The target is 50S ribosomal protein L28 from the PVC group.

Target sequence: MGTGRTLRKESHVRPCKTPAAKARKSAAQRRRLVKFGMKEEEVKLMGDEDVRVLVQRPTVVKKLVAKAAAQ

Starting antibody Fv, numbered sequentially along each chain: VH: QVQLQQWGAGLLKPSETLSLTCGVYGESISGDLWSWVRQPPGKRLEWIGEILDAEDTEYHPSLKSRVTISLDMSKNQFSLNLTSVTAADTAVYFCARLNLPNFFSFDPWGQGTLVTVSS VL: DIQMTQSPSFVSASVGDRVTITCRASQGKKMLGAWYQQKPGKAPKLVIYAASKLASGVPSRFSGSGSGTEFTLTISSLQPEDFATYYCQHFSLPISFGQGTKLEIK

Predicted starting complex, target first:
Amino acid sequence: MGTGRTLRKESHVRPCKTPAAKARKSAAQRRRLVKFGMKEEEVKLMGDEDVRVLVQRPTVVKKLVAKAAAQ
Amino acid sequence: QVQLQQWGAGLLKPSETLSLTCGVYGESISGDLWSWVRQPPGKRLEWIGEILDAEDTEYHPSLKSRVTISLDMSKNQFSLNLTSVTAADTAVYFCARLNLPNFFSFDPWGQGTLVTVSS
Amino acid sequence: DIQMTQSPSFVSASVGDRVTITCRASQGKKMLGAWYQQKPGKAPKLVIYAASKLASGVPSRFSGSGSGTEFTLTISSLQPEDFATYYCQHFSLPISFGQGTKLEIK
């Protein structure tokens, strides 16, 4: 019967690098930018690094949205 | 059209403080990112830092202990102070708007100021 | 920190030639970037932003494209006034520029 493997020694390795985990994080960040008012089509064109940078700067994102709305 | 004009002393001795000012003409300074970028002779452009609305600043990690960017709303100007200069700080210094609608590109730029730190 | 590497560092070309300059981000990062033209003694001038969008007042012979970790600047028919140094830029913090590509007209 399966028994204690594992489990896990605690490890210094994190699982945050799996493709699925990266995709979920990026999707959540893109939804956050849209919630701040960015258009979905603009966010879709951005690379994952662009999205990651912008979610850390909400004041800047809000100014970007305000400038776009003034058009 | 938005135009940037910059001024300040161009010749410094080691340990002095570099101080440059950039005047913004044709729009209010409020609501945009205002930046300083430098270029050592014959080398690439180096971003120094930026300021939004007097409270939101970002500085290049290699300079953050010596640099202050300030914004004066009443004069429609922003400034750069870089303390404890050495010969390594010799460069042409540019002010620039970090253009938010153009996805964080620099447009327009000031005319540039050569700052020379004598040995 | 993300480094931007441009290639080539130097181009010698004739009027009418097609010239392509490439900028690559380190660490496999996918991002948008900008391109600047700088002539001696002058401030840089924005040419392309968001990888592919032409800046106002820039001739249509300039174009840009991005594909994952690389993005390119193309001049479809080189003109004498295009002699300059070109820099790419990304906006991840700290913001950085490529090392430059000097374009000379034969």
């Amino acid at each position: 019967m399966g028994t204690g493997r594992t489990l896990r020694k605690e490890s210094h390795v994190r699982p945050c690098k799996t493709p699925a985990a990266k995709a979920r994080k990026s999707a959540a960040q893109r939804r956050r930018l849209v919630k701040f008012g960015m258009k979905e089509e603009e966010v879709k064109l951005m690379g994952d690094e662009d999205v990651r940078v912008l979610v850390q700067r909400p004041t800047v994102v809000k100014k970007l949205v305000a400038k776009a709305a003034a058009q | 059209q938005v135009q940037l004009q910059q001024w300040g002393a161009g010749l410094l001795k080691p340990s002095e403080t570099l101080s440059l000012t950039c005047g913004v003409y044709g729009e209010s300074i409020s609501g945009d990112l205002w930046s300083w970028v430098r270029q050592p002779p014959g080398k690439r452009l180096e971003w120094i830092g930026e300021i939004l609305d007097a409270e939101d600043t970002e500085y290049h990690p290699s300079l953050k202990s010596r640099v202050t960017i300030s914004l004066d709303m009443s004069k429609n100007q922003f400034s750069l102070n870089l303390t404890s200069v050495t010969a390594a700080d010799t460069a042409v210094y540019f002010c620039a708007r970090l253009n938010l609608p153009n996805f964080f590109s620099f447009d327009p730029w000031g005319q540039g100021t050569l700052v020379t730190v004598s040995s | 920190d993300i480094q931007m590497t441009q290639s080539p560092s130097f181009v010698s070309a004739s009027v009418g030639d097609r010239v392509t300059i490439t900028c690559r981000a380190s660490q496999g990062k996918k991002m948008l970037g900008a391109w600047y033209q700088q002539k001696p003694g002058k401030a840089p001038k924005l040419v392309i932003y968001a990888a592919s969008k032409l800046a106002s007042g820039v001739p249509s012979r300039f174009s840009g494209s991005g594909s994952g970790t690389e993005f390119t600047l193309t001049i479809s028919s080189l003109q004498p006034e295009d002699f300059a140094t070109y820099y790419c830029q990304h906006f991840s913090l700290p913001i950085s520029f490529g090392q430059g590509t000097k374009l000379e007209i034969k």

Every structure and binding outcome described here is computed, not measured.

## Trial 1

Problem: Heavy D32Y and P101E replace a salt bridge and a packing contact with target Lys67, while light K29I replaces a lysine against target Glu49. My colleague expects weaker binding than with the starting sequence. Do you agree?

Solution: Yes, predicted binding is far weaker. The variant finds no reliable pose, so no single replacement can be blamed.

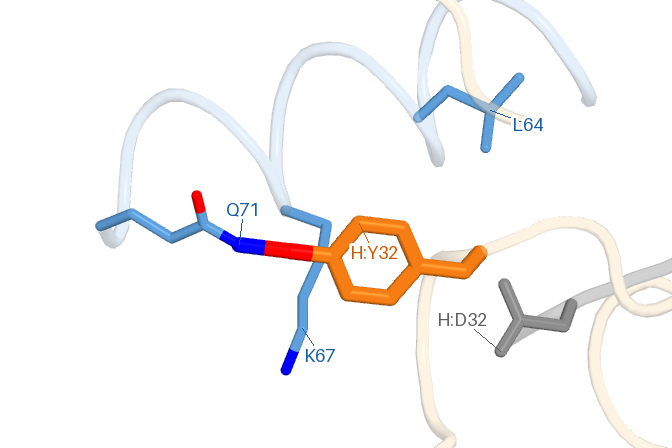
Heavy D32Y near target Leu64, Lys67 and Gln71, with the old side chain gray, the new orange and the target blue. These views use one predicted model apiece and draw its polar contacts as dashes; only those that persist from model to model count as bonds in the text.

## Trial 2

Problem: Heavy L52F enlarges a leucine touching target Thr59, Val60 and Lys63. Light L32W enlarges one touching target Met46 and Asp50. Which binds more strongly, the variant or the parent sequence?

Solution: The parent, by a wide predicted margin. The variant's placement is uncertain; either ring may crowd a site that fits leucine.

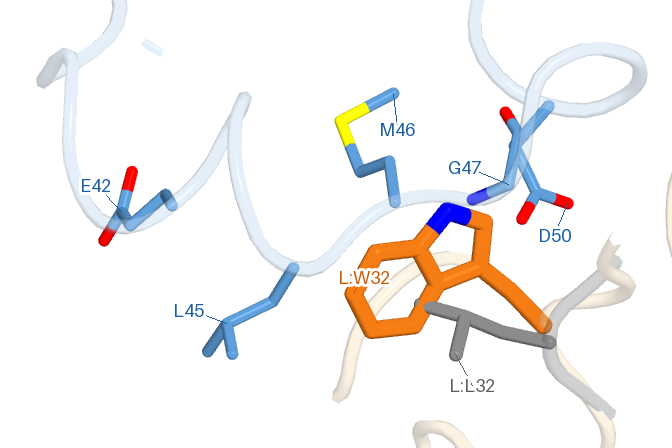
Light L32W, overlaid on the parent pose, near target Met46 and Asp50.

## Trial 3

Problem: Heavy D56S and E58W replace acids grazing target Thr59 and Arg57, respectively. Light L93N replaces a leucine against that arginine. Is the change neutral?

Solution: No, it is predicted to be very detrimental, with no dependable pose. Removing two negative charges near a basic patch may contribute.

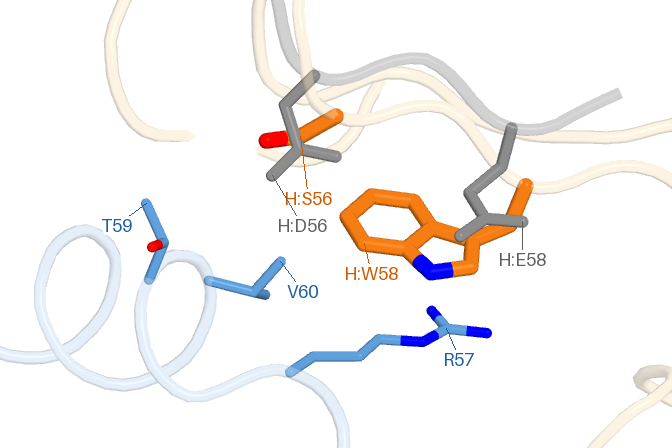
Heavy E58W and D56S near target Arg57, Thr59 and Val60.

## Trial 4

Problem: Heavy L100F alters a leucine against target Lys63 and Leu64. Light S92Y alters a serine hydrogen-bonded to target Glu49. Is my colleague justified in expecting poorer binding?

Solution: Yes, modelled binding is much poorer, and the pose is unresolved. Tyrosine may be too large for the serine's place, though neither replacement is tested alone.

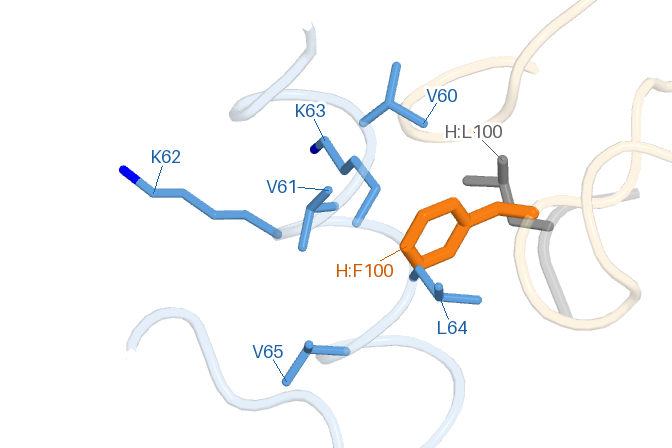
Heavy L100F, overlaid on the parent pose, near target Lys63, Leu64 and Val65.

## Trial 5

Problem: Heavy G31V adds a side chain where glycine brushes target Lys63 and Lys67. Light K29F replaces the lysine against target Glu49. How does the variant rank against the parent sequence?

Solution: Far lower in predicted binding, without a trustworthy pose. Branched valine may strain the heavy loop, or phenylalanine may suit its acidic neighbor poorly.

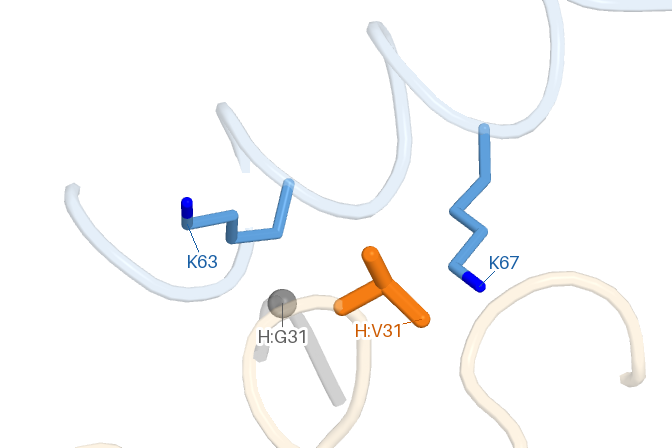
Heavy G31V, overlaid on the parent pose, near target Lys63 and Lys67.

## Trial 6

Problem: Heavy D32Y replaces the aspartate paired with target Lys67. Light K29G and L93P replace residues against target Glu49 and Arg57, respectively. Is this neutral for binding?

Solution: No, it is predicted to be beneficial, and the variant becomes the parent sequence. Heavy Tyr32 lies against target Lys67 and hydrogen-bonds to target Gln71. Heavy Glu27, Ser30 and Leu33 gain contacts, while heavy Leu52, Pro101 and Phe104 each lose one. Light Gly29 has no steady contact, and light Pro93 only skims the target. Tyrosine plausibly offers a ring for the lysine's hydrocarbon stem and a hydroxyl for the glutamine, but the three replacements share the credit.

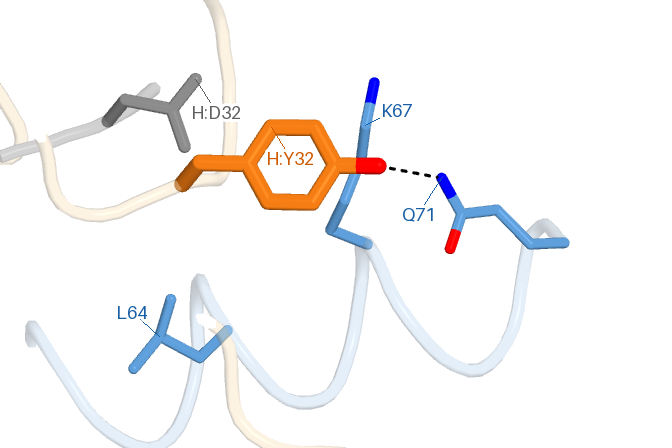
Heavy D32Y near target Leu64, Lys67 and Gln71.

## Trial 7

Problem: Heavy L100E replaces a leucine now touching target Met38, Leu64 and Val65. Light K30E alters a lysine grazing target Gly47 and Asp48, and light M31N a methionine without steady contact. My colleague anticipates weaker binding. What is your opinion?

Solution: The prediction agrees: binding is far weaker, with no settled pose. Heavy Glu100 would put charge into a hydrophobic patch, and light Glu30 might repel target Asp48.

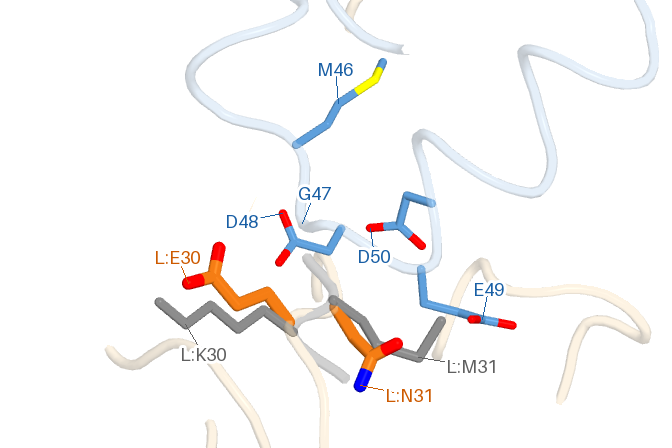
Light K30E and M31N, overlaid on the parent pose, near target Gly47, Asp48 and Glu49.

## Trial 8

Problem: Heavy L100Y replaces the leucine on target Met38, Leu64 and Val65. Heavy P101E replaces a proline now on target Ala68. Does the variant or the parent sequence bind more strongly?

Solution: The variant appears stronger in the prediction and becomes the parent sequence. Heavy Tyr100 keeps the leucine's contacts, reaches target Ala68, and hydrogen-bonds to target Glu42 and the backbone of target Lys39. Heavy Glu101 makes only glancing contact. Heavy Phe103 and Phe104 gain target Met38, although heavy Asp56 loses a salt bridge with target Lys63. The likely advantage is a ring covering hydrophobic surface while its hydroxyl meets the polar rim, though the tyrosine's effect is not isolated.

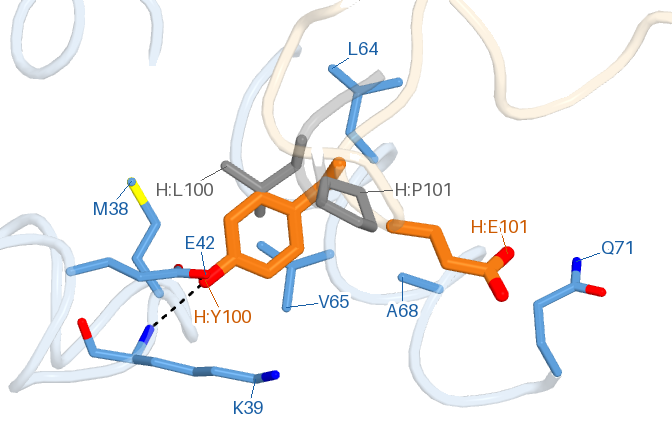
Heavy L100Y and P101E near target Met38, Lys39, Glu42, Leu64, Val65 and Ala68.

## Trial 9

Problem: Light K30N replaces a lysine now against target Leu45, and light P93N a proline skimming target Val53 and Arg57. Is the pair neutral?

Solution: No, predicted binding falls sharply. Light Asn30 forms a backbone hydrogen bond with target Gly47, and light Asn93 and Phe91 meet target Val53. However, heavy Tyr100 loses target Ala68, and heavy Phe103 and Phe104 lose target Met38. The light-chain gains seem to cost more valuable heavy-chain packing.

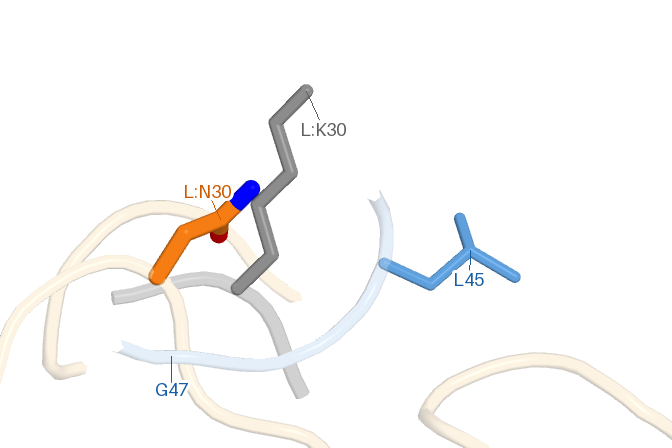
Light K30N near target Leu45 and Gly47.

## Trial 10

Problem: Light P93N replaces the proline near target Val53 and Arg57, and light I95T an isoleucine without steady target contact. Is binding poorer, as my colleague believes?

Solution: Yes, far poorer by prediction, with no credible pose. Such sparse contacts do not explain it; the loop may depend on proline's rigidity or isoleucine's internal packing.

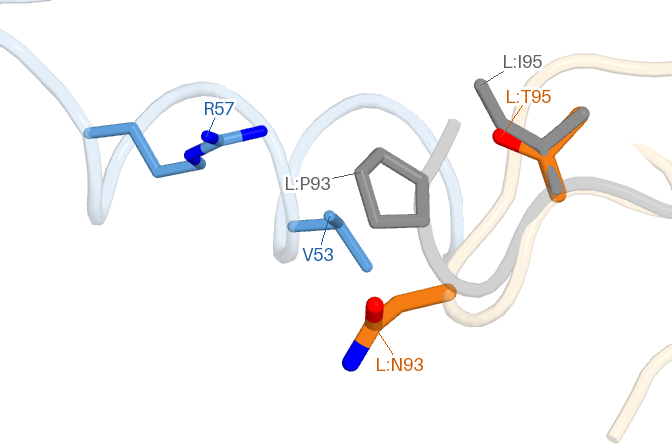
Light P93N and I95T, overlaid on the parent pose, near target Val53 and Arg57.

## Trial 11

Problem: Heavy S30E alters a serine with a backbone hydrogen bond to target Lys67. Heavy D56S alters an aspartate on target Val60, and heavy F104P a phenylalanine on target Met38, Leu54 and Leu64. Which ranks higher, variant or parent sequence?

Solution: The parent is predicted to bind far better, and the variant cannot be placed reliably. Losing the ring that spans three hydrophobic residues is a plausible cause.

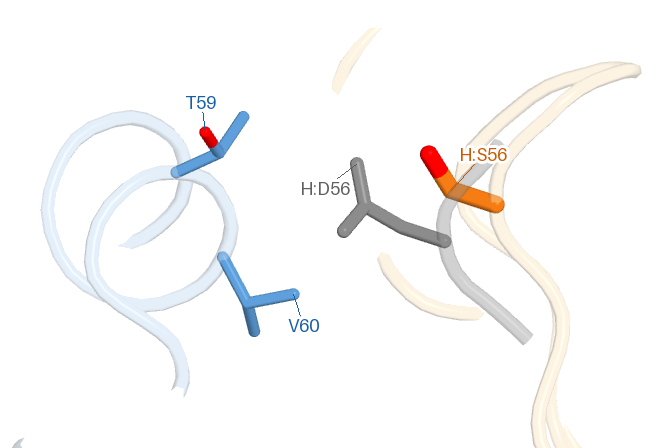
Heavy D56S, overlaid on the parent pose, near target Thr59 and Val60.

## Trial 12

Problem: Light G29I enlarges a glycine grazing target Gly47, and light K30N shortens the lysine on target Leu45. Is binding unaffected?

Solution: No, it is predicted to weaken. Light Ile29 just reaches target Asp50, and light Asn30 hydrogen-bonds to the backbone of target Leu45 and touches target Met46. Heavy Tyr100 stops packing against target Glu42. As in trial 9, new light-chain contacts may disturb the heavy chain's fit.

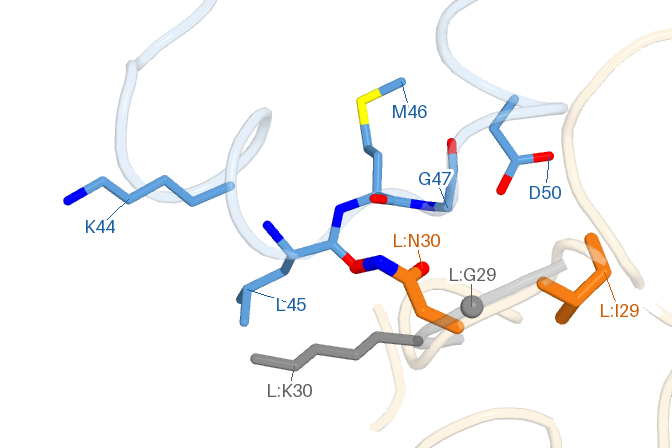
Light K30N and G29I near target Leu45, Met46, Gly47 and Asp50.

## Trial 13

Problem: Heavy Y100F removes the hydroxyl near target Lys39 and Glu42. Heavy F103E replaces a ring on target Met38, Glu42 and Met46, and light K30L the lysine on target Leu45. My colleague suspects weaker binding. Do you?

Solution: Yes, computed binding is much weaker, and no clear pose emerges. Heavy Phe100 cannot make the hydroxyl's hydrogen bonds, and heavy Glu103 would face methionines and a like charge; either could be costly.

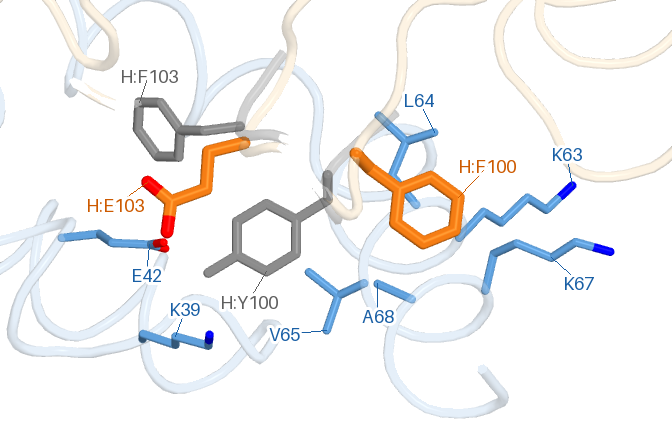
Heavy Y100F and F103E, overlaid on the parent pose, near target Lys39, Glu42 and Leu64.

## Trial 14

Problem: Heavy Y32R replaces the tyrosine contacting target Lys67 and Gln71, and heavy L52M the leucine on target Val60 and Lys63. How do variant and parent sequence rank?

Solution: The parent leads by far in predicted binding, and the variant's pose is doubtful. Arginine may repel target Lys67, and flexible methionine may fit less snugly than leucine.

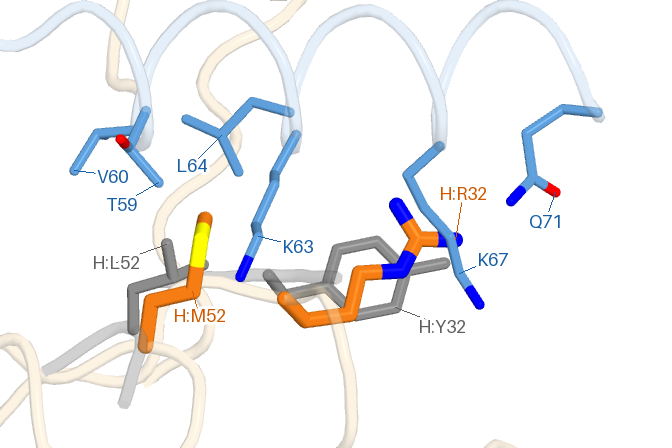
Heavy L52M and Y32R, overlaid on the parent pose, near target Val60, Lys63, Lys67 and Gln71.

## Trial 15

Problem: Heavy L52R replaces the leucine on target Val60 and Lys63, and heavy D56F the aspartate on target Val60. Is this a neutral change?

Solution: No, it is predicted to be highly detrimental, leaving no convincing pose. Both replacements add bulk and make the loop more positive, which probably suits the neighborhood of target Lys63 poorly.

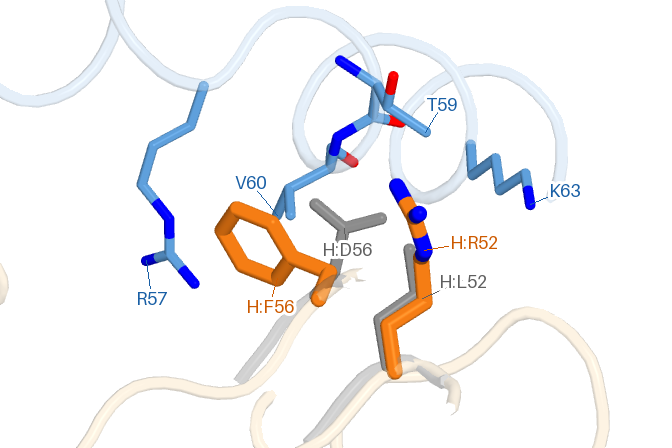
Heavy L52R and D56F, overlaid on the parent pose, near target Arg57, Val60 and Lys63.

## What the target wants

The best design comes from trial 8 and carries heavy D32Y, L100Y and P101E with light K29G and L93P. It is predicted to bind far better than the start, with moderate confidence in its interface.

Final sequence: VH: QVQLQQWGAGLLKPSETLSLTCGVYGESISGYLWSWVRQPPGKRLEWIGEILDAEDTEYHPSLKSRVTISLDMSKNQFSLNLTSVTAADTAVYFCARLNYENFFSFDPWGQGTLVTVSS VL: DIQMTQSPSFVSASVGDRVTITCRASQGGKMLGAWYQQKPGKAPKLVIYAASKLASGVPSRFSGSGSGTEFTLTISSLQPEDFATYYCQHFSPPISFGQGTKLEIK

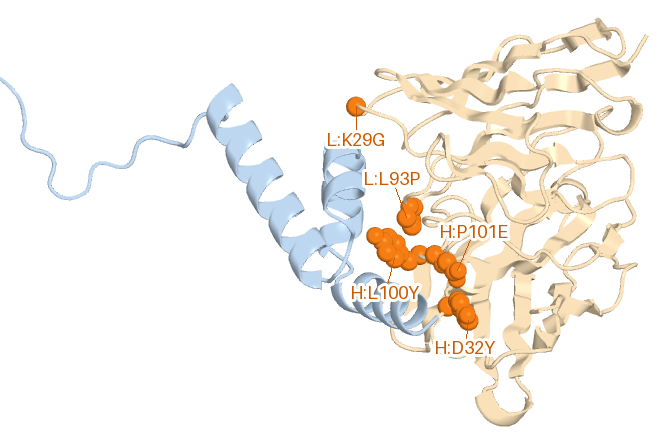
The final complex, with the target pale blue, the binder pale orange and the replaced side chains as orange spheres.

The predictions favor aromatic cover for target Met38, Met46, Leu54, Leu64 and Val65, supplied by heavy Tyr100, Phe103 and Phe104. Tyrosine suits heavy positions 100 and 32, where packing and hydrogen bonding are both available. Both tyrosines also appear to depend on context or companions: D32Y features in a losing variant, and L100Y is never tried alone.

Around this core, the models favor leucines at heavy 33 and 52 against target Val60, and acids at heavy 27, 50 and 53 for target Lys67, Arg57 and Lys63, respectively. Light Leu32 and Phe91 cover target Met46, while light His90 and Ser92 hydrogen-bond to target Asp50. Light Gly29, Lys30 and Pro93 are best retained.

Because replacements always come in groups, the cautions are inferences: avoid charge in the hydrophobic core, positive residues facing the target's lysines, bulky residues at light 29, and light-chain contacts gained at the expense of heavy-chain packing.